# Minibinder design against a Roseovarius nanhaiticus Tat pathway signal sequence domain protein

The target is the Tat pathway signal sequence domain protein from Roseovarius nanhaiticus.

Target sequence: MKSRYSFLFFAGALTLLSSLPAWAEEEVRAHLLIELNAAESQQDGCKLSFLALNGHPVGIAQAVFETVIFDAAGQVDRLTLLDFSDLPAARPRVRQFMIADMQCGDIGRILFNGVSTCQSPRLGDDACEAGLVLESKTDIEVTG

Starting binder sequence: MRTVEVYDKDGNLIRTVEVPDKFFDSDDFTVKVYVKENKDGSYTVVVFAHDKKNGITYVLTQQ

In silico complex, binder last:
Amino acid sequence: MKSRYSFLFFAGALTLLSSLPAWAEEEVRAHLLIELNAAESQQDGCKLSFLALNGHPVGIAQAVFETVIFDAAGQVDRLTLLDFSDLPAARPRVRQFMIADMQCGDIGRILFNGVSTCQSPRLGDDACEAGLVLESKTDIEVTG
Amino acid sequence: MRTVEVYDKDGNLIRTVEVPDKFFDSDDFTVKVYVKENKDGSYTVVVFAHDKKNGITYVLTQQ
């Protein structure tokens, strides 16, 4: 009886990486999220509370938006500016504005009409406009 | 109320605005004036009074 088997044991290279657990960091797809979180009428006017989340990898040193306030009838009431100041990378900020001589019930809509100032030394000129997402948790619509 | 004179970049007076004295009577506020020239030659003037203690920015738009 002679059986000569030269078996090279080839370790089966089974790449068992059929599907790595796709952990995806929760990544803000909007590069800049601005959400009107609350509107409260006060003696001095309408207090607007915005949540701002800068999803860029670097900070924005100053973000100022030209905004248009429409009345409840849908007509332009005033053109103004909202200075969101500095927006650090990946850190939410709350920015509160008292809109003088106006009750929140007088506001139908707020239009982010353009960027007045965007200081972002590493992101270029459109850091405050590219990937801007506007949301509202209030009865006041926010668009851009 | 306090009168604030607003000038363009050439030093010409474009407007006066009335700002409540409370924003000047203490060091709790930082007052800034923003001026934008519109394409029709008019000016948009916004007064900001930032409350350093409470973190609220008062937006005092004068039409």

All structures and binding changes described here are computed predictions, not measurements.

## Binder strands facing target Leu81 and Ile99

The first step, Y34F in binder strand 3, is predicted to leave binding about the same. Tyr34 rests against target Leu81 and hydrogen bonds to target Ser116, while phenylalanine keeps only the Leu81 contact. The hydroxyl therefore seems to contribute little. The starting design remains the template, the best design so far, on which the next step is built.

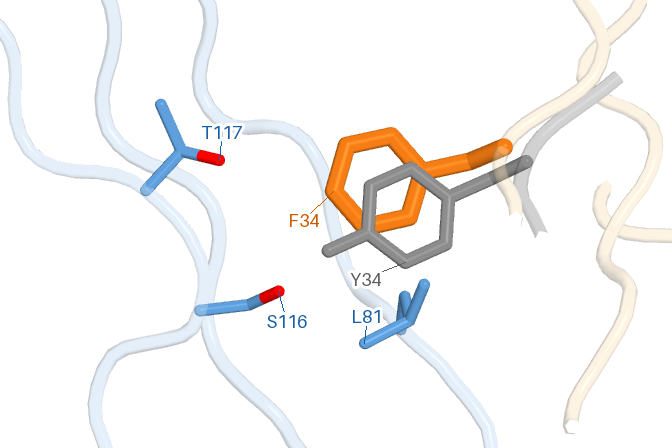
Y34F beside target Leu81 and Ser116, with the old side chain in gray, the new one in orange and target residues in blue. In every panel, a dashed line is a polar contact in that particular model; the text follows the consensus of the predictions, so the two can differ.

V59T, in strand 5, is predicted to weaken binding and is not kept. Val59 lies against target Phe97 and Ile99, and its backbone pairs with target Met98 and Ala100. The threonine variant cannot be placed reliably on the target, so its contacts are unknown. Threonine has nearly the shape of valine, which suggests that the cost comes from bringing a hydroxyl into a nonpolar spot.

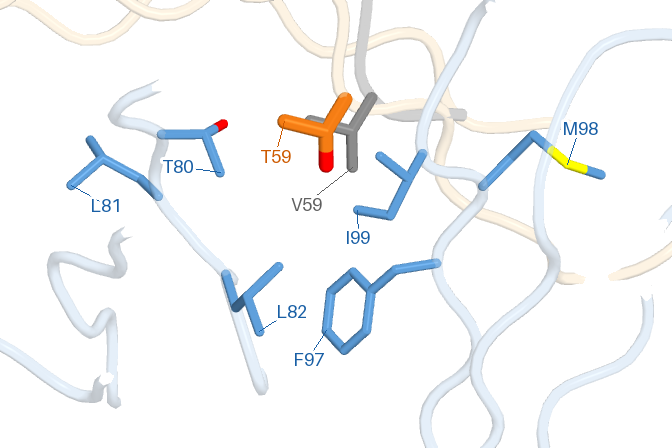
V59T near target Thr80, Phe97 and Ile99.

T44W, in strand 4, is predicted to strengthen binding and enters the template. Thr44 only grazes target Leu79, whereas tryptophan reaches target Glu66, Leu79 and Thr80, probably covering surface that the small side chain leaves open.

The surrounding contacts also shift. Binder Ile56 meets target Phe97, and binder Gln62 hydrogen bonds to the target Leu79 backbone. Binder Thr61 leaves target Thr80 for a hydrogen bond to Asp101, and binder Val46 loses touch with target Leu81.

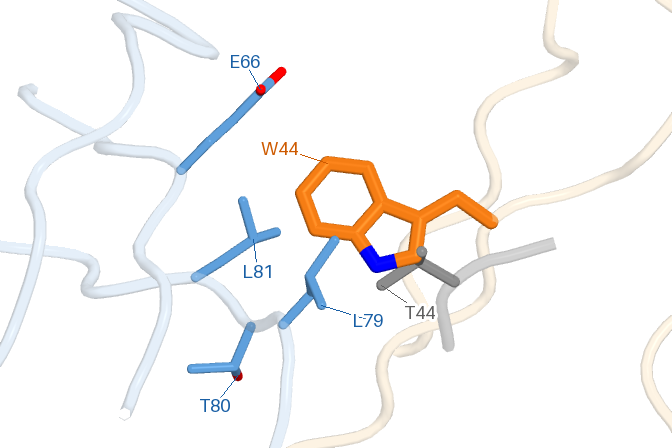
T44W beside target Glu66, Leu79 and Thr80.

## Strand 5 and the C-terminal loop

With Y58T in strand 5, binding is predicted to weaken, so the tyrosine stays. Its ring spans target Asp44 and Met98, but threonine reaches only Met98. The contacts just gained by binder Ile56, Thr61 and Gln62 also disappear, and Thr61 bonds to target Thr80 again. The large ring may help seat this whole stretch of the binder.

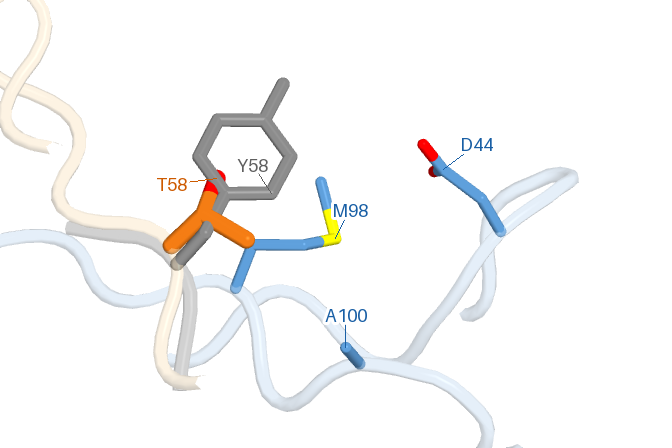
Y58T near target Asp44 and Met98.

T61P, in the loop after strand 5, makes no appreciable difference to predicted binding, and the template is unchanged. Proline touches target Asp101 but gives up threonine's hydrogen bond to it. Meanwhile binder Trp44 adds contact with target Leu81 and a hydrogen bond to the Leu79 backbone, and binder Gln62 meets target Arg78. These gains may simply offset the loss.

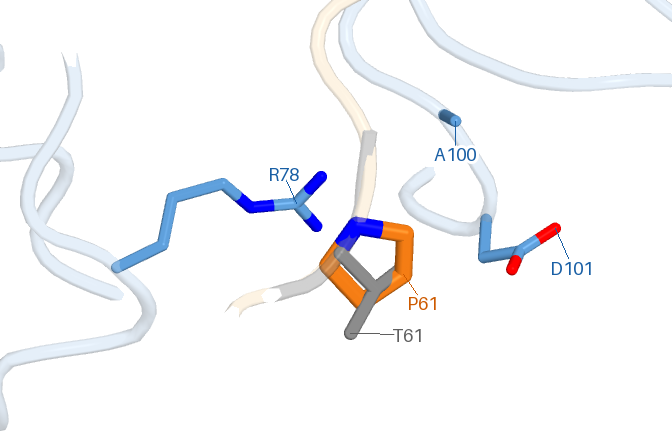
T61P beside target Arg78 and Asp101.

## Around target Thr80

V46T+N54M, in strand 4 and a loop respectively, is predicted to weaken binding, and neither substitution is retained. Thr46 keeps valine's contact with target Thr80 and hydrogen bonds to the target Leu79 backbone, while binder Gln62 loses its own bond to that backbone. Asn54 only brushes target Gln96, and Met54 finds no lasting partner. The loss cannot be assigned to either substitution alone.

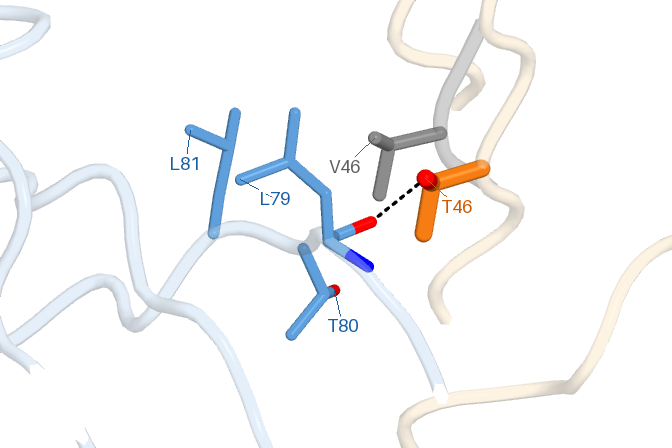
V46T next to target Leu79, Thr80 and Leu81.

V46N is also predicted to weaken binding, leaving Val46 in place. Asparagine still touches target Thr80 and adds a hydrogen bond to it. However, binder Lys22 loses its salt bridge to target Asp44, and binder Ile56 parts from target Phe97. Both polar replacements at position 46 make a new hydrogen bond without a better result, perhaps because removing water from a polar group costs more than the bond returns.

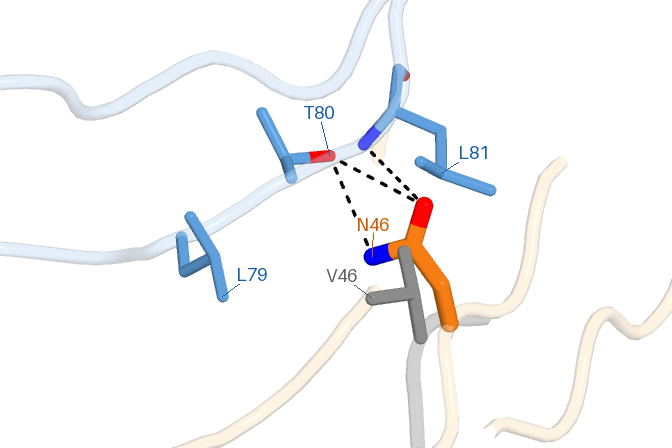
V46N next to target Leu79, Thr80 and Leu81.

V59T, now made on the template containing Trp44, is predicted to weaken binding greatly and is again discarded. Here the valine sits among target Thr80, Phe97 and Ile99, with the same backbone pairing as before. Once more, no trustworthy bound arrangement emerges for threonine. A loss in both backgrounds supports the idea that this site needs a nonpolar side chain.

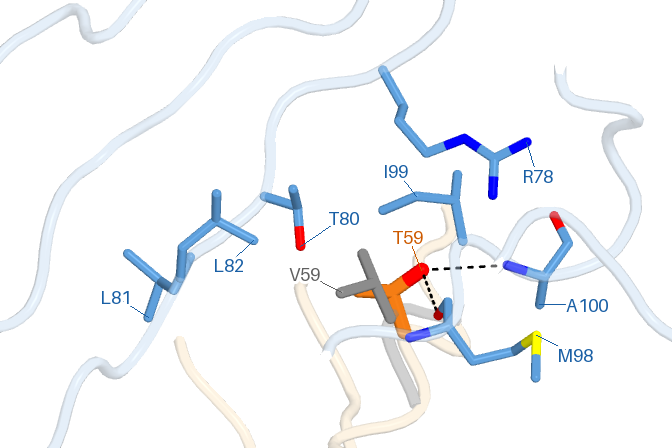
V59T among target Thr80, Met98, Ile99 and Ala100.

## Near the target's acidic residues

For K22D+Y34S, in helix 1 and strand 3, the prediction is much weaker binding, and the template stands. Lys22 forms the salt bridge with target Asp44, and Tyr34 covers target Leu81. The variant's position on the target is too uncertain to read new contacts from. Aspartate could repel Asp44 and serine could leave Leu81 uncovered, but this step does not separate the effects.

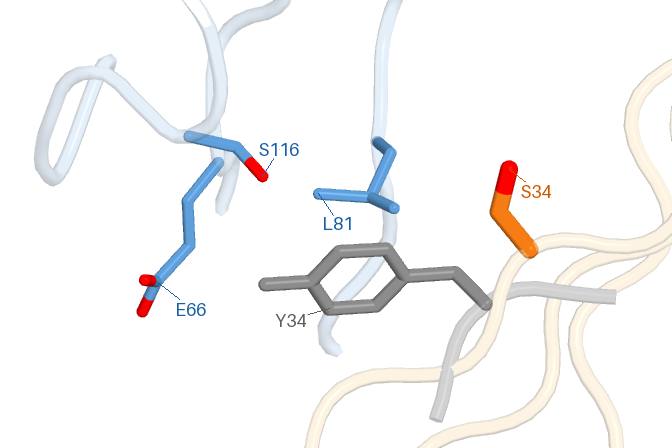
Y34S near target Glu66, Leu81 and Ser116.

T57E+T61P, in strand 5 and the following loop, is predicted to strengthen binding, and both substitutions join the template. Like threonine, Glu57 pairs its backbone with target Gln96 and Met98 and leans on Phe97. Pro61 again trades the hydrogen bond to target Asp101 for simple contact, and binder Trp44 and Gln62 gain the same contacts as with T61P alone.

Because T61P alone is neutral on the same template, Glu57 appears to matter, at least alongside proline. The contacts do not explain why: its only new feature is a nearby like charge, target Asp83, which would normally be unfavorable.

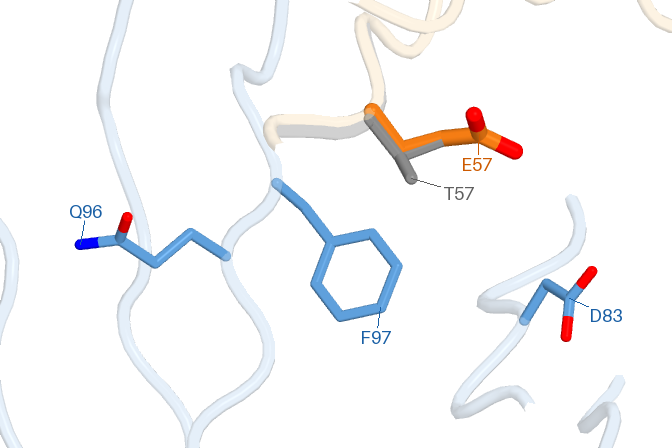
T57E beside target Asp83, Gln96 and Phe97.

## The sheet over target Leu79 to Leu81

Y34W+F48Y, in strands 3 and 4, is predicted to weaken binding and is set aside. Trp34 maintains tyrosine's contact with target Leu81. Phe48 also rests on that leucine, but Tyr48 only skims it and target Asp83. Binder Trp44 loses both its Leu81 contact and its bond to the target Leu79 backbone, so the enlarged side chains may fit together less well around the leucine.

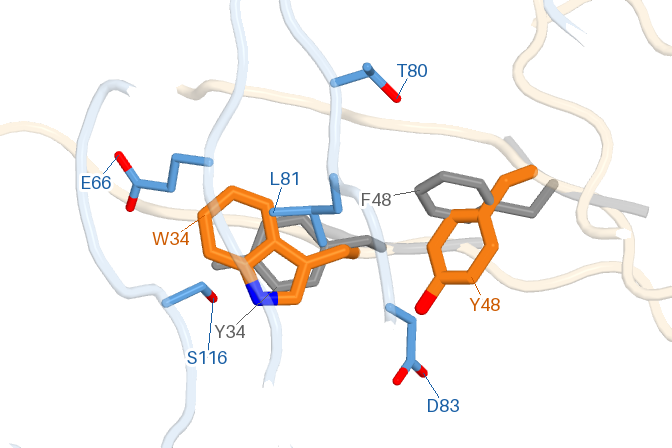
Y34W+F48Y around target Leu81, Asp83 and Ser116.

The next step, W44S, is predicted to weaken binding, so the template keeps its tryptophan. The indole lies across target Glu66, Leu79, Thr80 and Leu81, and the residue hydrogen bonds to the Leu79 backbone. Serine makes no persistent contact, apparently being too short to reach from strand 4.

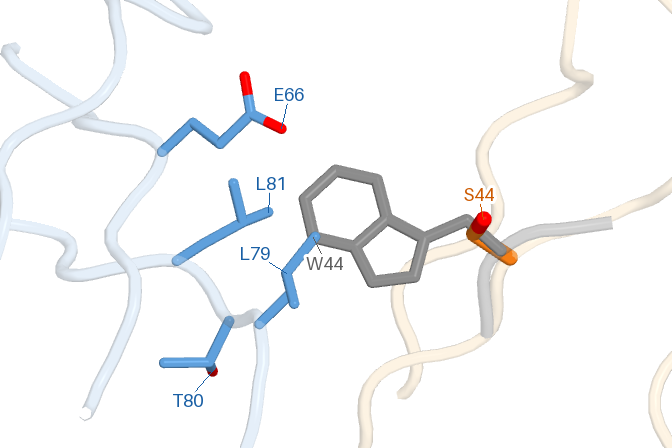
W44S facing target Glu66, Leu79, Thr80 and Leu81.

On its own, F48Y is predicted to weaken binding sharply and is not carried forward. Phe48's contact with target Leu81 is lost, tyrosine finds no stable alternative, and binder Trp44 loses its bond to the target Leu79 backbone. The added hydroxyl seems hard to accommodate here. This substitution could account for the loss with Y34W+F48Y, where Trp34 may even have softened the effect.

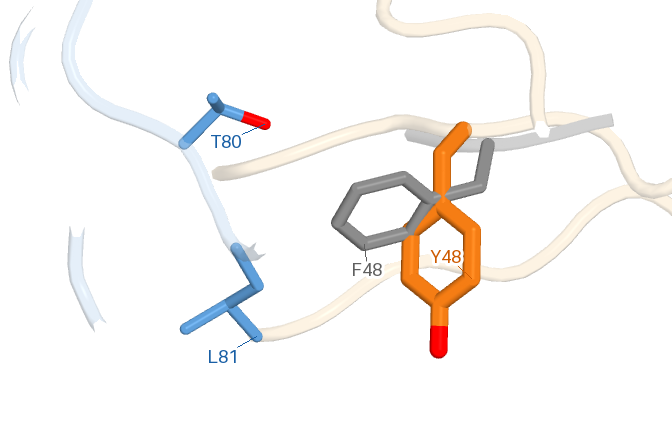
F48Y near target Thr80 and Leu81.

## From target Arg78 across to Met98

Q62N, in the C-terminal loop, is predicted to strengthen binding and becomes part of the template. Asparagine preserves glutamine's contact with target Arg78 and its hydrogen bond to the target Leu79 backbone, and binder Pro61 now also touches Arg78. An amide side chain shorter by one methylene may draw the loop closer while making the same bond.

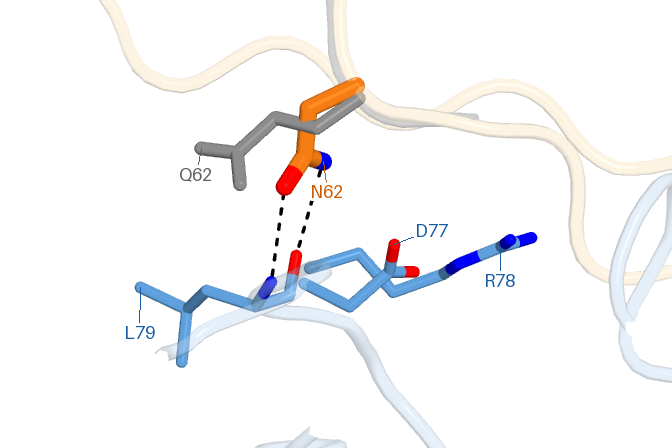
Q62N beside target Asp77, Arg78 and Leu79.

With W44D in strand 4, binding is predicted to weaken, and Trp44 is retained. In place of tryptophan's broad contact and hydrogen bond, aspartate makes only glancing contact with target Leu79. Its charge may sit poorly near target Glu66, but lack of reach is the simpler inference, since it also fits threonine and serine.

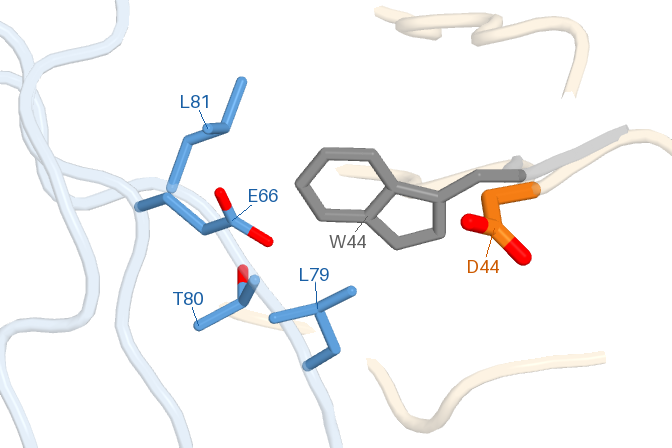
W44D facing target Glu66, Leu79, Thr80 and Leu81.

Y58Q, in strand 5, is predicted to weaken binding substantially and is rejected. In this template Tyr58 lies against target Asp44 and Met98 and also hydrogen bonds to that aspartate. Glutamine holds only Met98, and a new contact between binder Asn62 and target Leu79 does not compensate. As with threonine, the likely problem is losing the ring that bridges to target Asp44.

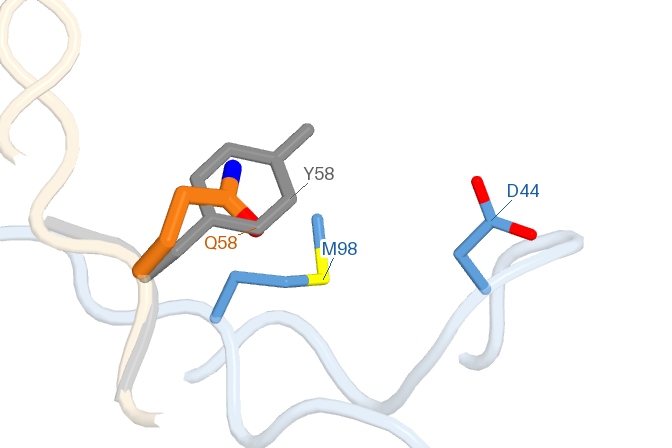
Y58Q near target Asp44 and Met98.

## The whole interface

The best design carries T44W+T57E+T61P+Q62N. It is predicted to bind far more strongly than the starting design, and its interface is modelled with confidence.

Final binder sequence: MRTVEVYDKDGNLIRTVEVPDKFFDSDDFTVKVYVKENKDGSYWVVVFAHDKKNGIEYVLPNQ

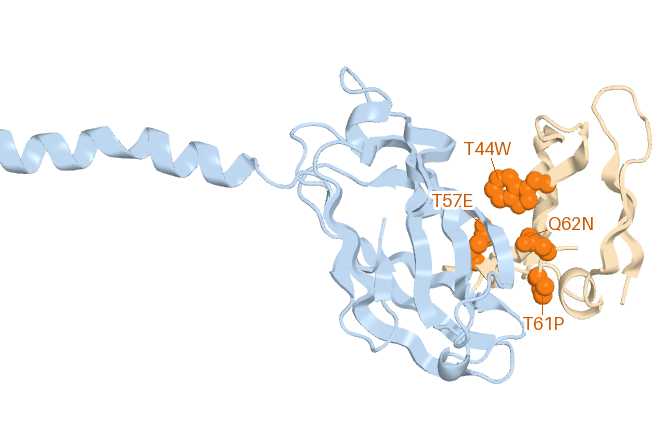
The final complex, with the target in pale blue, the binder in pale orange and the side chains changed by T44W+T57E+T61P+Q62N as orange spheres.

The predictions favor a binder whose strand 5 pairs, through the backbone of positions 57 and 59, with target Gln96, Met98 and Ala100. Along that strand they prefer nonpolar Val59 against target Thr80 and Ile99, and aromatic Tyr58 across target Asp44 and Met98. Binder Ile56 and the Lys22 salt bridge add contacts, though neither is tested alone.

Over target Leu79 to Leu81, they favor a largely nonpolar binder face: a long-reaching tryptophan at 44, valine at 46, phenylalanine at 48, and tyrosine or phenylalanine at 34. Near target Arg78, the short amide of binder Asn62 is preferred, while Pro61 shows a benefit only in the design that also has Glu57.

The changes to avoid, by these predictions, are small polar or acidic residues at binder position 44, smaller polar residues at 58, polar groups at 46, and the K22D+Y34S pair. Even a single hydroxyl at 48 or 59, conservative as it looks, can carry a large predicted cost in binding.